A lone arginine on a loop stands out at this site, which is otherwise largely a helical surface of alanines and acidic side chains. The target is a CATRA-Associated Small Protein domain-containing protein from Pseudofrankia, possibly just one domain of it.

Target sequence: MPIDGELRREALEVLAEIASWEAGATRWDEVAALLDAMAEAEAADDPEALDAATAELEALSPWRAKEAGTTPKTPPPDPVRERLNETKHQITGRDDEATGSKDPL

The starting binder is an antibody Fv: VH: EVQLQQSGPELVKPGASVKMSCKASGYTFTDYESHWVKQKPGQGLEWIGYINSEKDKIKYNEKFKGKATLTSDKSSSTAYMELSSLTSEDSAVYYCARGFPMDYWGQGTLVTVSA VL: DIVMTQSPATLSVTPGDRVSLSCRASQSLYSFLHWYRQKSHESPRLLIKYVKLLASGIPSRFSGSGSGSDFTLSINSVEPEDVGVYYCQNSKDNTSTFGSGTKLEIK

Here is the predicted structure of the unmutated complex.
Amino acid sequence: MPIDGELRREALEVLAEIASWEAGATRWDEVAALLDAMAEAEAADDPEALDAATAELEALSPWRAKEAGTTPKTPPPDPVRERLNETKHQITGRDDEATGSKDPL
Amino acid sequence: EVQLQQSGPELVKPGASVKMSCKASGYTFTDYESHWVKQKPGQGLEWIGYINSEKDKIKYNEKFKGKATLTSDKSSSTAYMELSSLTSEDSAVYYCARGFPMDYWGQGTLVTVSA
Amino acid sequence: DIVMTQSPATLSVTPGDRVSLSCRASQSLYSFLHWYRQKSHESPRLLIKYVKLLASGIPSRFSGSGSGSDFTLSINSVEPEDVGVYYCQNSKDNTSTFGSGTKLEIK
Repeated sequence: MPIDGELRREALEVLAEIASWEAGATRWDEVAALLDAMAEAEAADDPEALDAATAELEALSPWRAKEAGTTPKTPPPDPVRERLNETKHQITGRDDEATGSKDPL
Repeated sequence: EVQLQQSGPELVKPGASVKMSCKASGYTFTDYESHWVKQKPGQGLEWIGYINSEKDKIKYNEKFKGKATLTSDKSSSTAYMELSSLTSEDSAVYYCARGFPMDYWGQGTLVTVSA
Repeated sequence: DIVMTQSPATLSVTPGDRVSLSCRASQSLYSFLHWYRQKSHESPRLLIKYVKLLASGIPSRFSGSGSGSDFTLSINSVEPEDVGVYYCQNSKDNTSTFGSGTKLEIK
């Protein structure tokens, strides 16, 4: 029932890949919607929704879902980069982040 | 350019099986799920399931487990659906569609189950 | 088991009217909500993806809104070619459920 470590790793892998994508503005809107869905799934501890968001983001890969050549392609725009960072933080913060110093003893 | 071409109409007897096809062109077949959707005359859309041949992943609507069997042939870029133990409730148009969301649809295959 | 409820079942309008079609889900869908139109004797066509994003080639008179479990498709000025049945679809859990449909007619 809860999200497990494998699902989190798969989500983090697609998030890392998206940072290197180039795509048109319409594609980035789709990515943003799915990043919002991924963040909501993580917050709700919803494994099926997290898996769905990960799979649908993978399907938007520039190598799978090619865009018409009329739209200029860019790296992730600021709103998408912010979502990538926020969602990554949520996933890693849930697993292993303590809000304190990591001083060695 | 993206096209999903479905096999022709089928007239079959109760208790028999039917296998229909959906041939993909204009895209890399293994990059997308192929979905199947049922529509009885004058009624709404009912999702049957999908197959993703690259990941060897198949998902069924629980209602259609034991009724529908999804397969594919990567070399011909073709998805198949077999319906078994046919009854009049299986008389419908059956669509194939690409991906979530379903951005491209086949033209439909009419199945008529008649004694 | 996600239940999708569409209302109204039928909507009769005059060209130029602004209309809204409702879709409600039995649980939160986040952004996993899409809209299709099926014209008579045709396959369904994707209109709106992820609640509010227009699909390719869809006119700007169509828009989507909503969140959680309540969603709306709007047409700000209905045209005669908009006649058909409109379906919402959830894809949240790698499975899918369609709503029952709203039939849009011209008076």

Every structure here is modeled, and every effect on binding is a prediction rather than a measurement. Numbering runs sequentially along each chain; binder residues are marked heavy or light, and unmarked residues belong to the target.

At the outset, heavy D31 lies against that arginine, R64, while light Y30, light F32 and light Y50 cover the helices. Each variant is built on the best design so far, the incumbent.

## Variant 1

With heavy N52D + light D93S, the binder's predicted hold on the target tightens. Light D93 sits close to the like charge of E48; serine keeps the contact and plausibly relieves the repulsion. Heavy 52 has no steady contact before or after, though the two effects cannot be separated. Both substitutions carry forward.

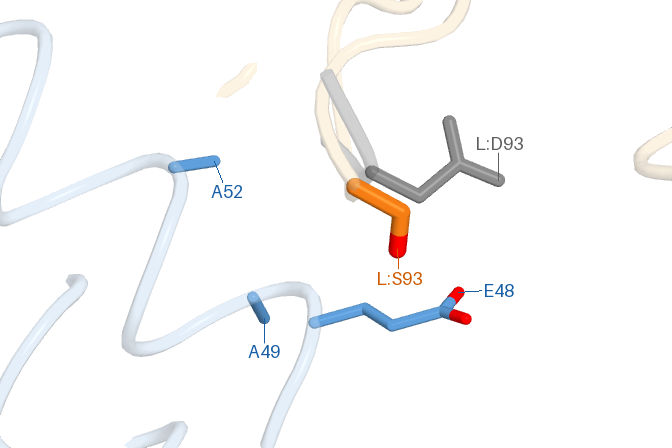
Light D93S beside E48, A49 and A52, with the old side chain gray, the new one orange and the target's residues blue. Here and below, any dashes link polar atoms that lie close in one sampled model; the text goes by what most predictions agree on, which may be fewer bonds.

## Variant 2

According to the prediction, heavy E54I + light F32S + light L53R binds far worse than the incumbent. No reliable pose emerges, so only the old contacts can guide us. Heavy E54 pairs with R64, light L53 rests on D29 and E30, and light F32 covers A37, A52, A53 and E56. Serine probably cannot fill the ring's place over those alanines.

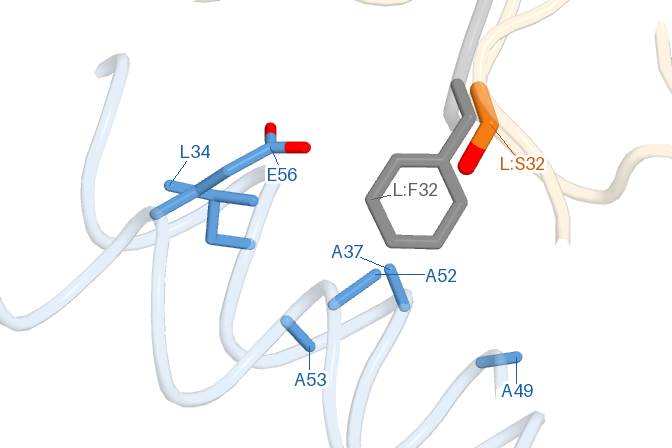
Light F32S, overlaid on the incumbent's pose, near A37, A52, A53 and E56.

## Variant 3

Computed for heavy E54G + light L53Q: far weaker binding, with no trustworthy pose. Glycine removes the side chain facing R64, and glutamine puts a flexible amide where leucine meets D29 and E30. Lost packing at either position could be responsible, and the incumbent stays.

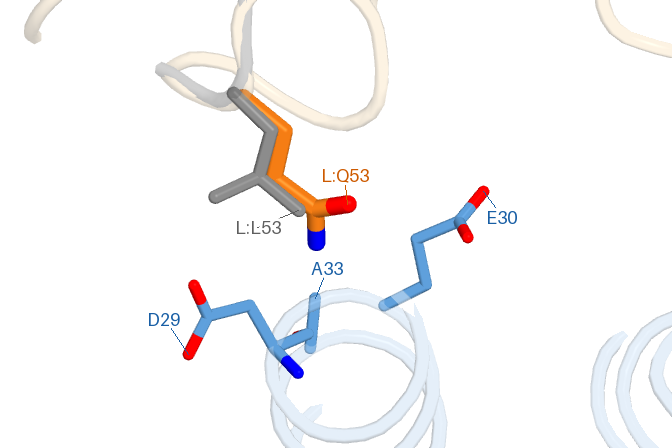
Light L53Q, overlaid on the incumbent's pose, near D29, E30 and A33.

## Variant 4

With heavy E54F + light S31V + light T95P, the modeled hold tightens. Heavy F54 lies against R64 in place of a salt bridge, and heavy D52 takes over the charge pairing, so the arginine has both a ring and a carboxylate. Light V31 trades a hydrogen bond to the A33 backbone for nonpolar contact with that residue. Light 95 stays out of steady contact.

These gains apparently outweigh some lost packing, including light Y30 on A37 and light Y50 on A33. All three substitutions join the incumbent.

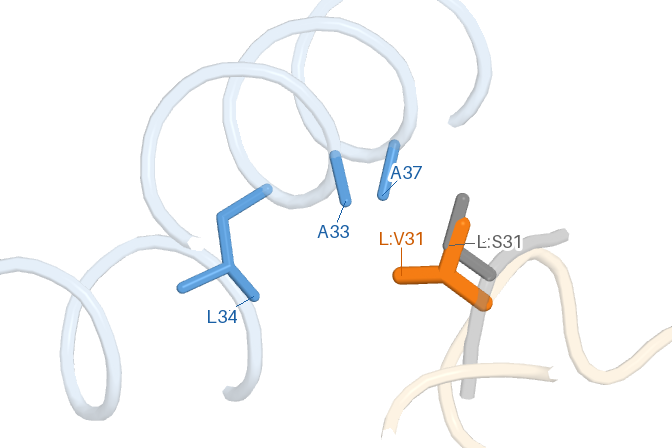
Light S31V beside A33, L34 and A37.

## Variant 5

The heavy P101T + light N94K variant is predicted to bind better than the incumbent, and replaces it. Direct contacts do not explain why: before and after, heavy 101 has no steady partner and light 94 only grazes E48. Elsewhere, heavy F100 settles onto A55 and E56, heavy E33 pairs with R64, and heavy K55 no longer crowds R64 with like charge. Removing the proline may let CDR-H3 adjust.

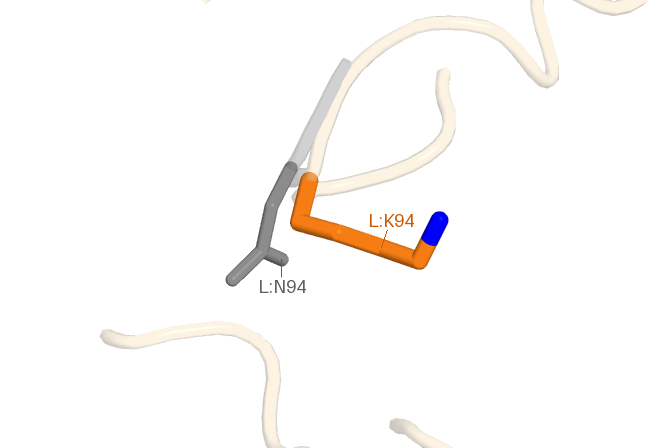
Light N94K, with no target residue near enough to draw.

## Variant 6

Computed for light F32L + light L53P + light S91A: far weaker binding. Light F32 spans L34, A37, A49, A52, A53 and E56, whereas leucine reaches only A37. Light P53 loses E30, light 91 remains marginal, and heavy F54 leaves R64. The lost ring is my main suspect, since a shallow alanine surface suits a broad, flat partner.

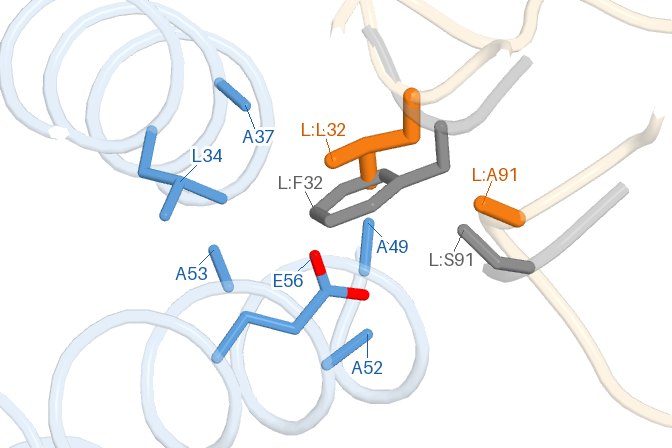
Light F32L + light S91A with L34, A37, A49, A52, A53 and E56.

## Variant 7

With heavy T30Y + heavy F54D + light L53R, the predicted hold loosens. Heavy D54 forms a salt bridge with R64, perhaps redundant beside two existing carboxylates, at the price of the ring's packing. Light R53 hydrogen-bonds to the D29 backbone but leaves E30, and heavy Y30 finds no steady partner. Heavy D31 also loses its backbone hydrogen bond to R64.

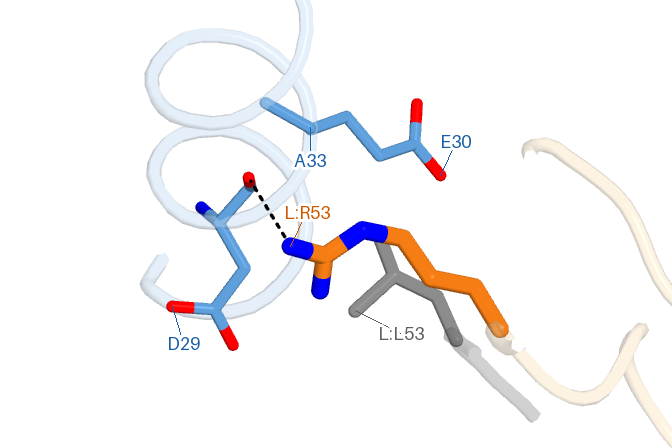
Light L53R beside D29, E30 and A33.

## Variant 8

According to the prediction, heavy F100K + light Y50D binds far worse than the incumbent. Light Y50 lies on E30 and L34 and hydrogen-bonds to E56; aspartate gives all that up and probably repels E56. Heavy K100 keeps A55 but loses E56 and A59. Both salt bridges to R64 also go, so the damage is widespread.

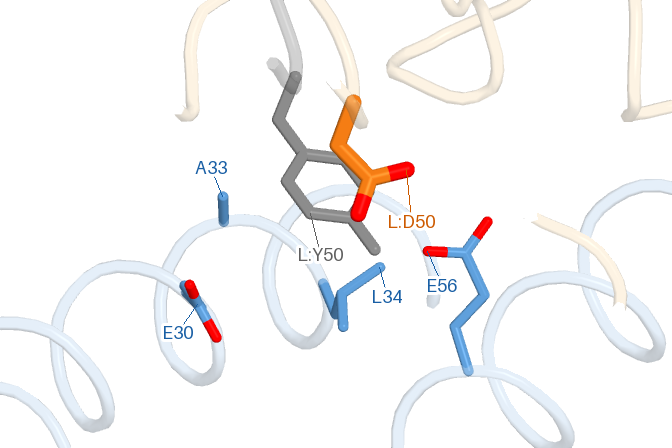
Light Y50D among E30, A33, L34 and E56.

## Variant 9

Computed for heavy D31L + light Y50H: essentially unaltered binding, so the incumbent stays. Histidine preserves the tyrosine's packing and its hydrogen bond to E56. Heavy L31 keeps the backbone hydrogen bond to R64 but lets go of A65 and K66. Both R64 salt bridges disappear too, suggesting that they are dispensable, or offset as light V31 reaches A37 and light S93 bonds to E48.

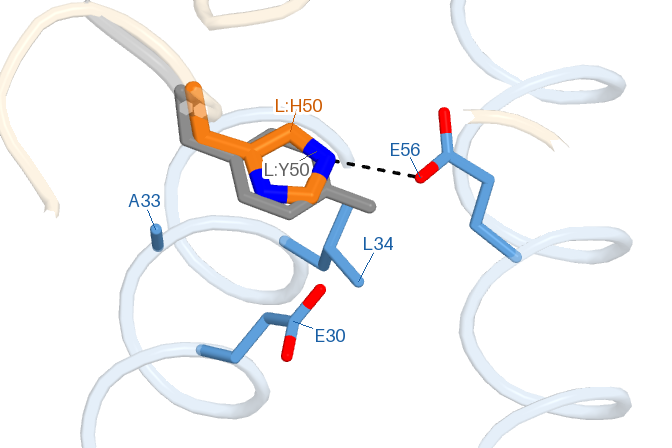
Light Y50H among E30, A33, L34 and E56.

## Variant 10

With heavy Y32W + light S91P + light K92R, the modeled hold loosens. Although arginine keeps the charge, it loses the salt bridge from light K92 to D46 and the close fit against E48 and A49. The other two positions are peripheral, though proline may distort CDR-L3. R64 loses its salt bridges, and heavy E33 ends up near the like charge of E56.

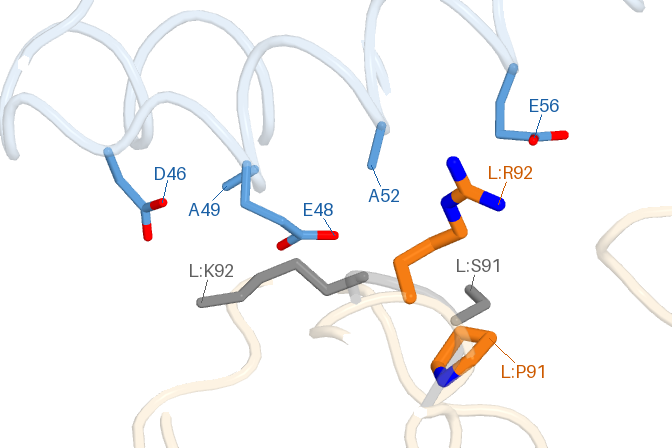
Light S91P + light K92R with D46, E48, A49, A52 and E56.

## Variant 11

The light Y30H + light K92W variant is predicted to bind far worse than the incumbent, and has no dependable pose. Both original side chains touch A49 and engage D46, tyrosine by a hydrogen bond and lysine by a salt bridge. A shorter ring and a bulky neutral one probably undo that shared anchor.

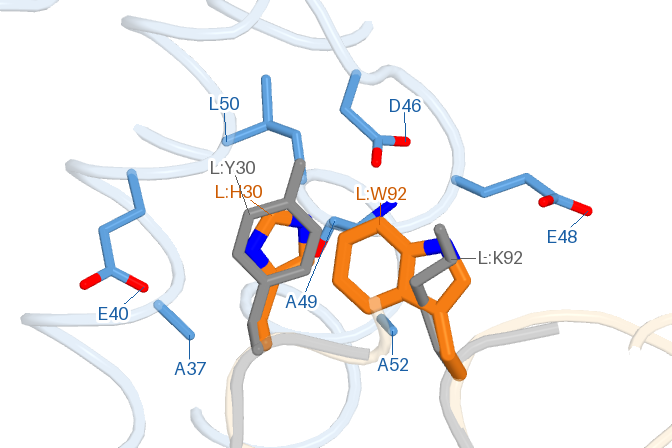
Light Y30H + light K92W, overlaid on the incumbent's pose, near E40, D46, E48 and A49.

## Variant 12

Computed for heavy E33D + heavy K55N + light S91Y: far weaker binding. Heavy D33 still pairs with R64, and light Y91, like the serine, only brushes A52 and E56. The visible loss is the salt bridge from heavy K55 to E58. It may matter considerably, but the contacts do not fully account for so large a drop.

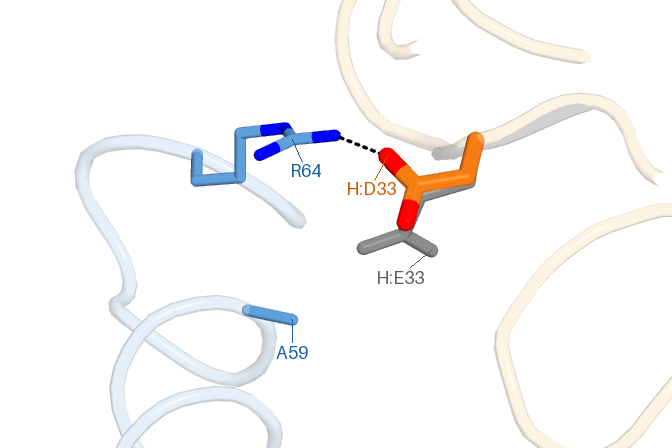
Heavy E33D beside A59 and R64.

## Variant 13

With light Y30K + light F32Y, the predicted hold loosens sharply, leaving no convincing pose. Lysine removes the ring that covers E40, A41, D46 and A49. Tyrosine at light 32 adds only a hydroxyl, but the alanine patch may offer it neither room nor a partner. Either substitution could be responsible.

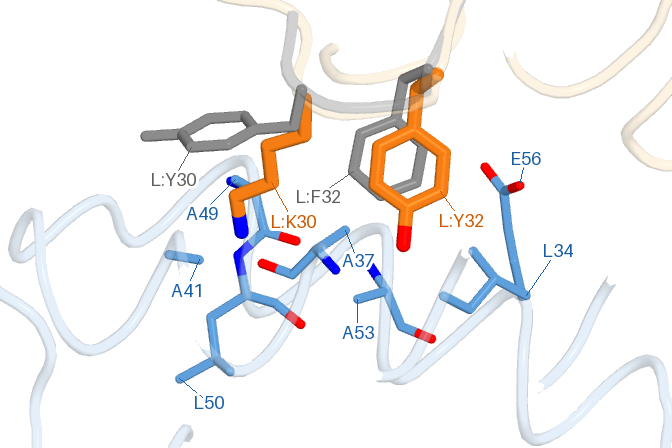
Light Y30K + light F32Y, overlaid on the incumbent's pose, near L34, A37, A41, A49, A53 and E56.

## Variant 14

According to the prediction, light Y30L + light Y50R binds worse than the incumbent. Leucine retains much of the packing but cannot hydrogen-bond to D46. Arginine keeps L34 and forms salt bridges with E30 and E56, while light V31 slips from A33 to A37 and light L53 leaves D29. The new charge pairs apparently fail to cover the losses.

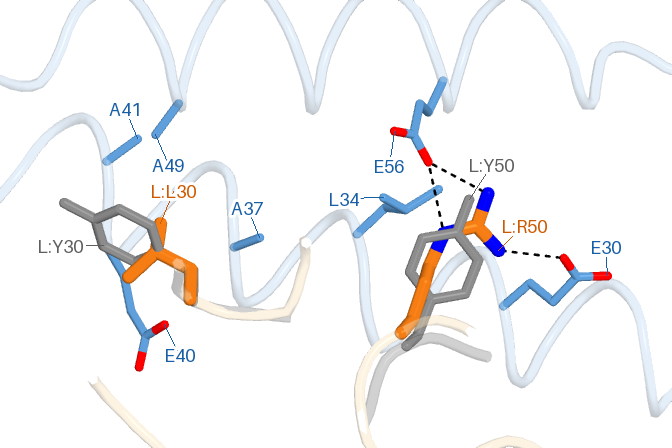
Light Y30L + light Y50R with E30, L34, A37, E40, A41, A49 and E56.

## Variant 15

Computed for heavy F100K + light L53R + light S91R: far weaker binding. Each new side chain keeps its predecessor's neighbors, so the direct contacts explain little. Partly burying three positive charges without new salt bridges is a plausible cost. Elsewhere, heavy D31 loses A65, heavy E33 loses R64 and light V31 loses A33.

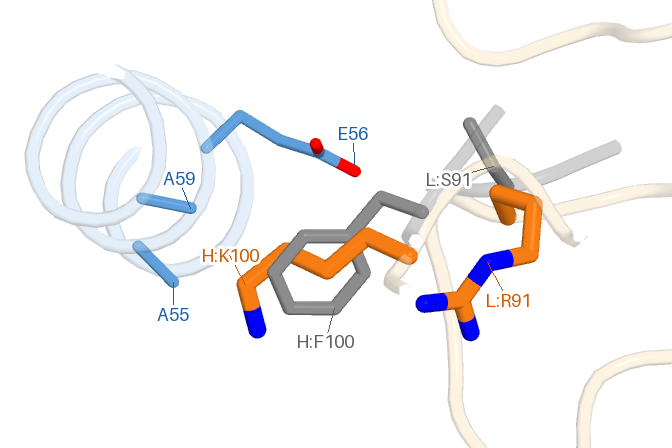
Heavy F100K + light S91R beside A55, E56 and A59.

## The resulting design

The best design is variant 5, predicted to bind far better than the start. It carries heavy N52D + E54F + P101T and light S31V + D93S + N94K + T95P.

Its sequence: VH: EVQLQQSGPELVKPGASVKMSCKASGYTFTDYESHWVKQKPGQGLEWIGYIDSFKDKIKYNEKFKGKATLTSDKSSSTAYMELSSLTSEDSAVYYCARGFTMDYWGQGTLVTVSA VL: DIVMTQSPATLSVTPGDRVSLSCRASQSLYVFLHWYRQKSHESPRLLIKYVKLLASGIPSRFSGSGSGSDFTLSINSVEPEDVGVYYCQNSKSKPSTFGSGTKLEIK

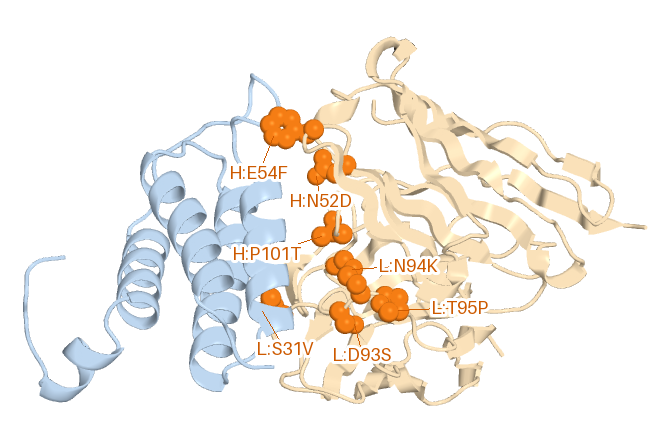
The final complex, target pale blue and binder pale orange, with side chains that differ from the start as orange spheres.

## What this target wants

No substitution is tested alone, so each preference is an inference. On the helices, the predictions favor rings: light F32 over the alanine patch, light Y30 reaching D46, and heavy F100 across A55, E56 and A59. Light 50 suits a ring that can hydrogen-bond to E56, either tyrosine or histidine. Light V31 and light L53 add nonpolar packing, and every variant replacing that leucine fares worse.

Around this core, the favored design pairs lysines with particular acids: light K49 with E30, light K92 with D46, and heavy K55 with E58. It meets R64 with the ring of heavy F54 and the backbone of heavy 31, supported by heavy E33 and heavy D52, whose salt bridges seem more negotiable.

The predictions argue against acids facing E48 or E56, against shrinking light F32, and against trading packed hydrophobic side chains for positive charges simply because the target is acidic.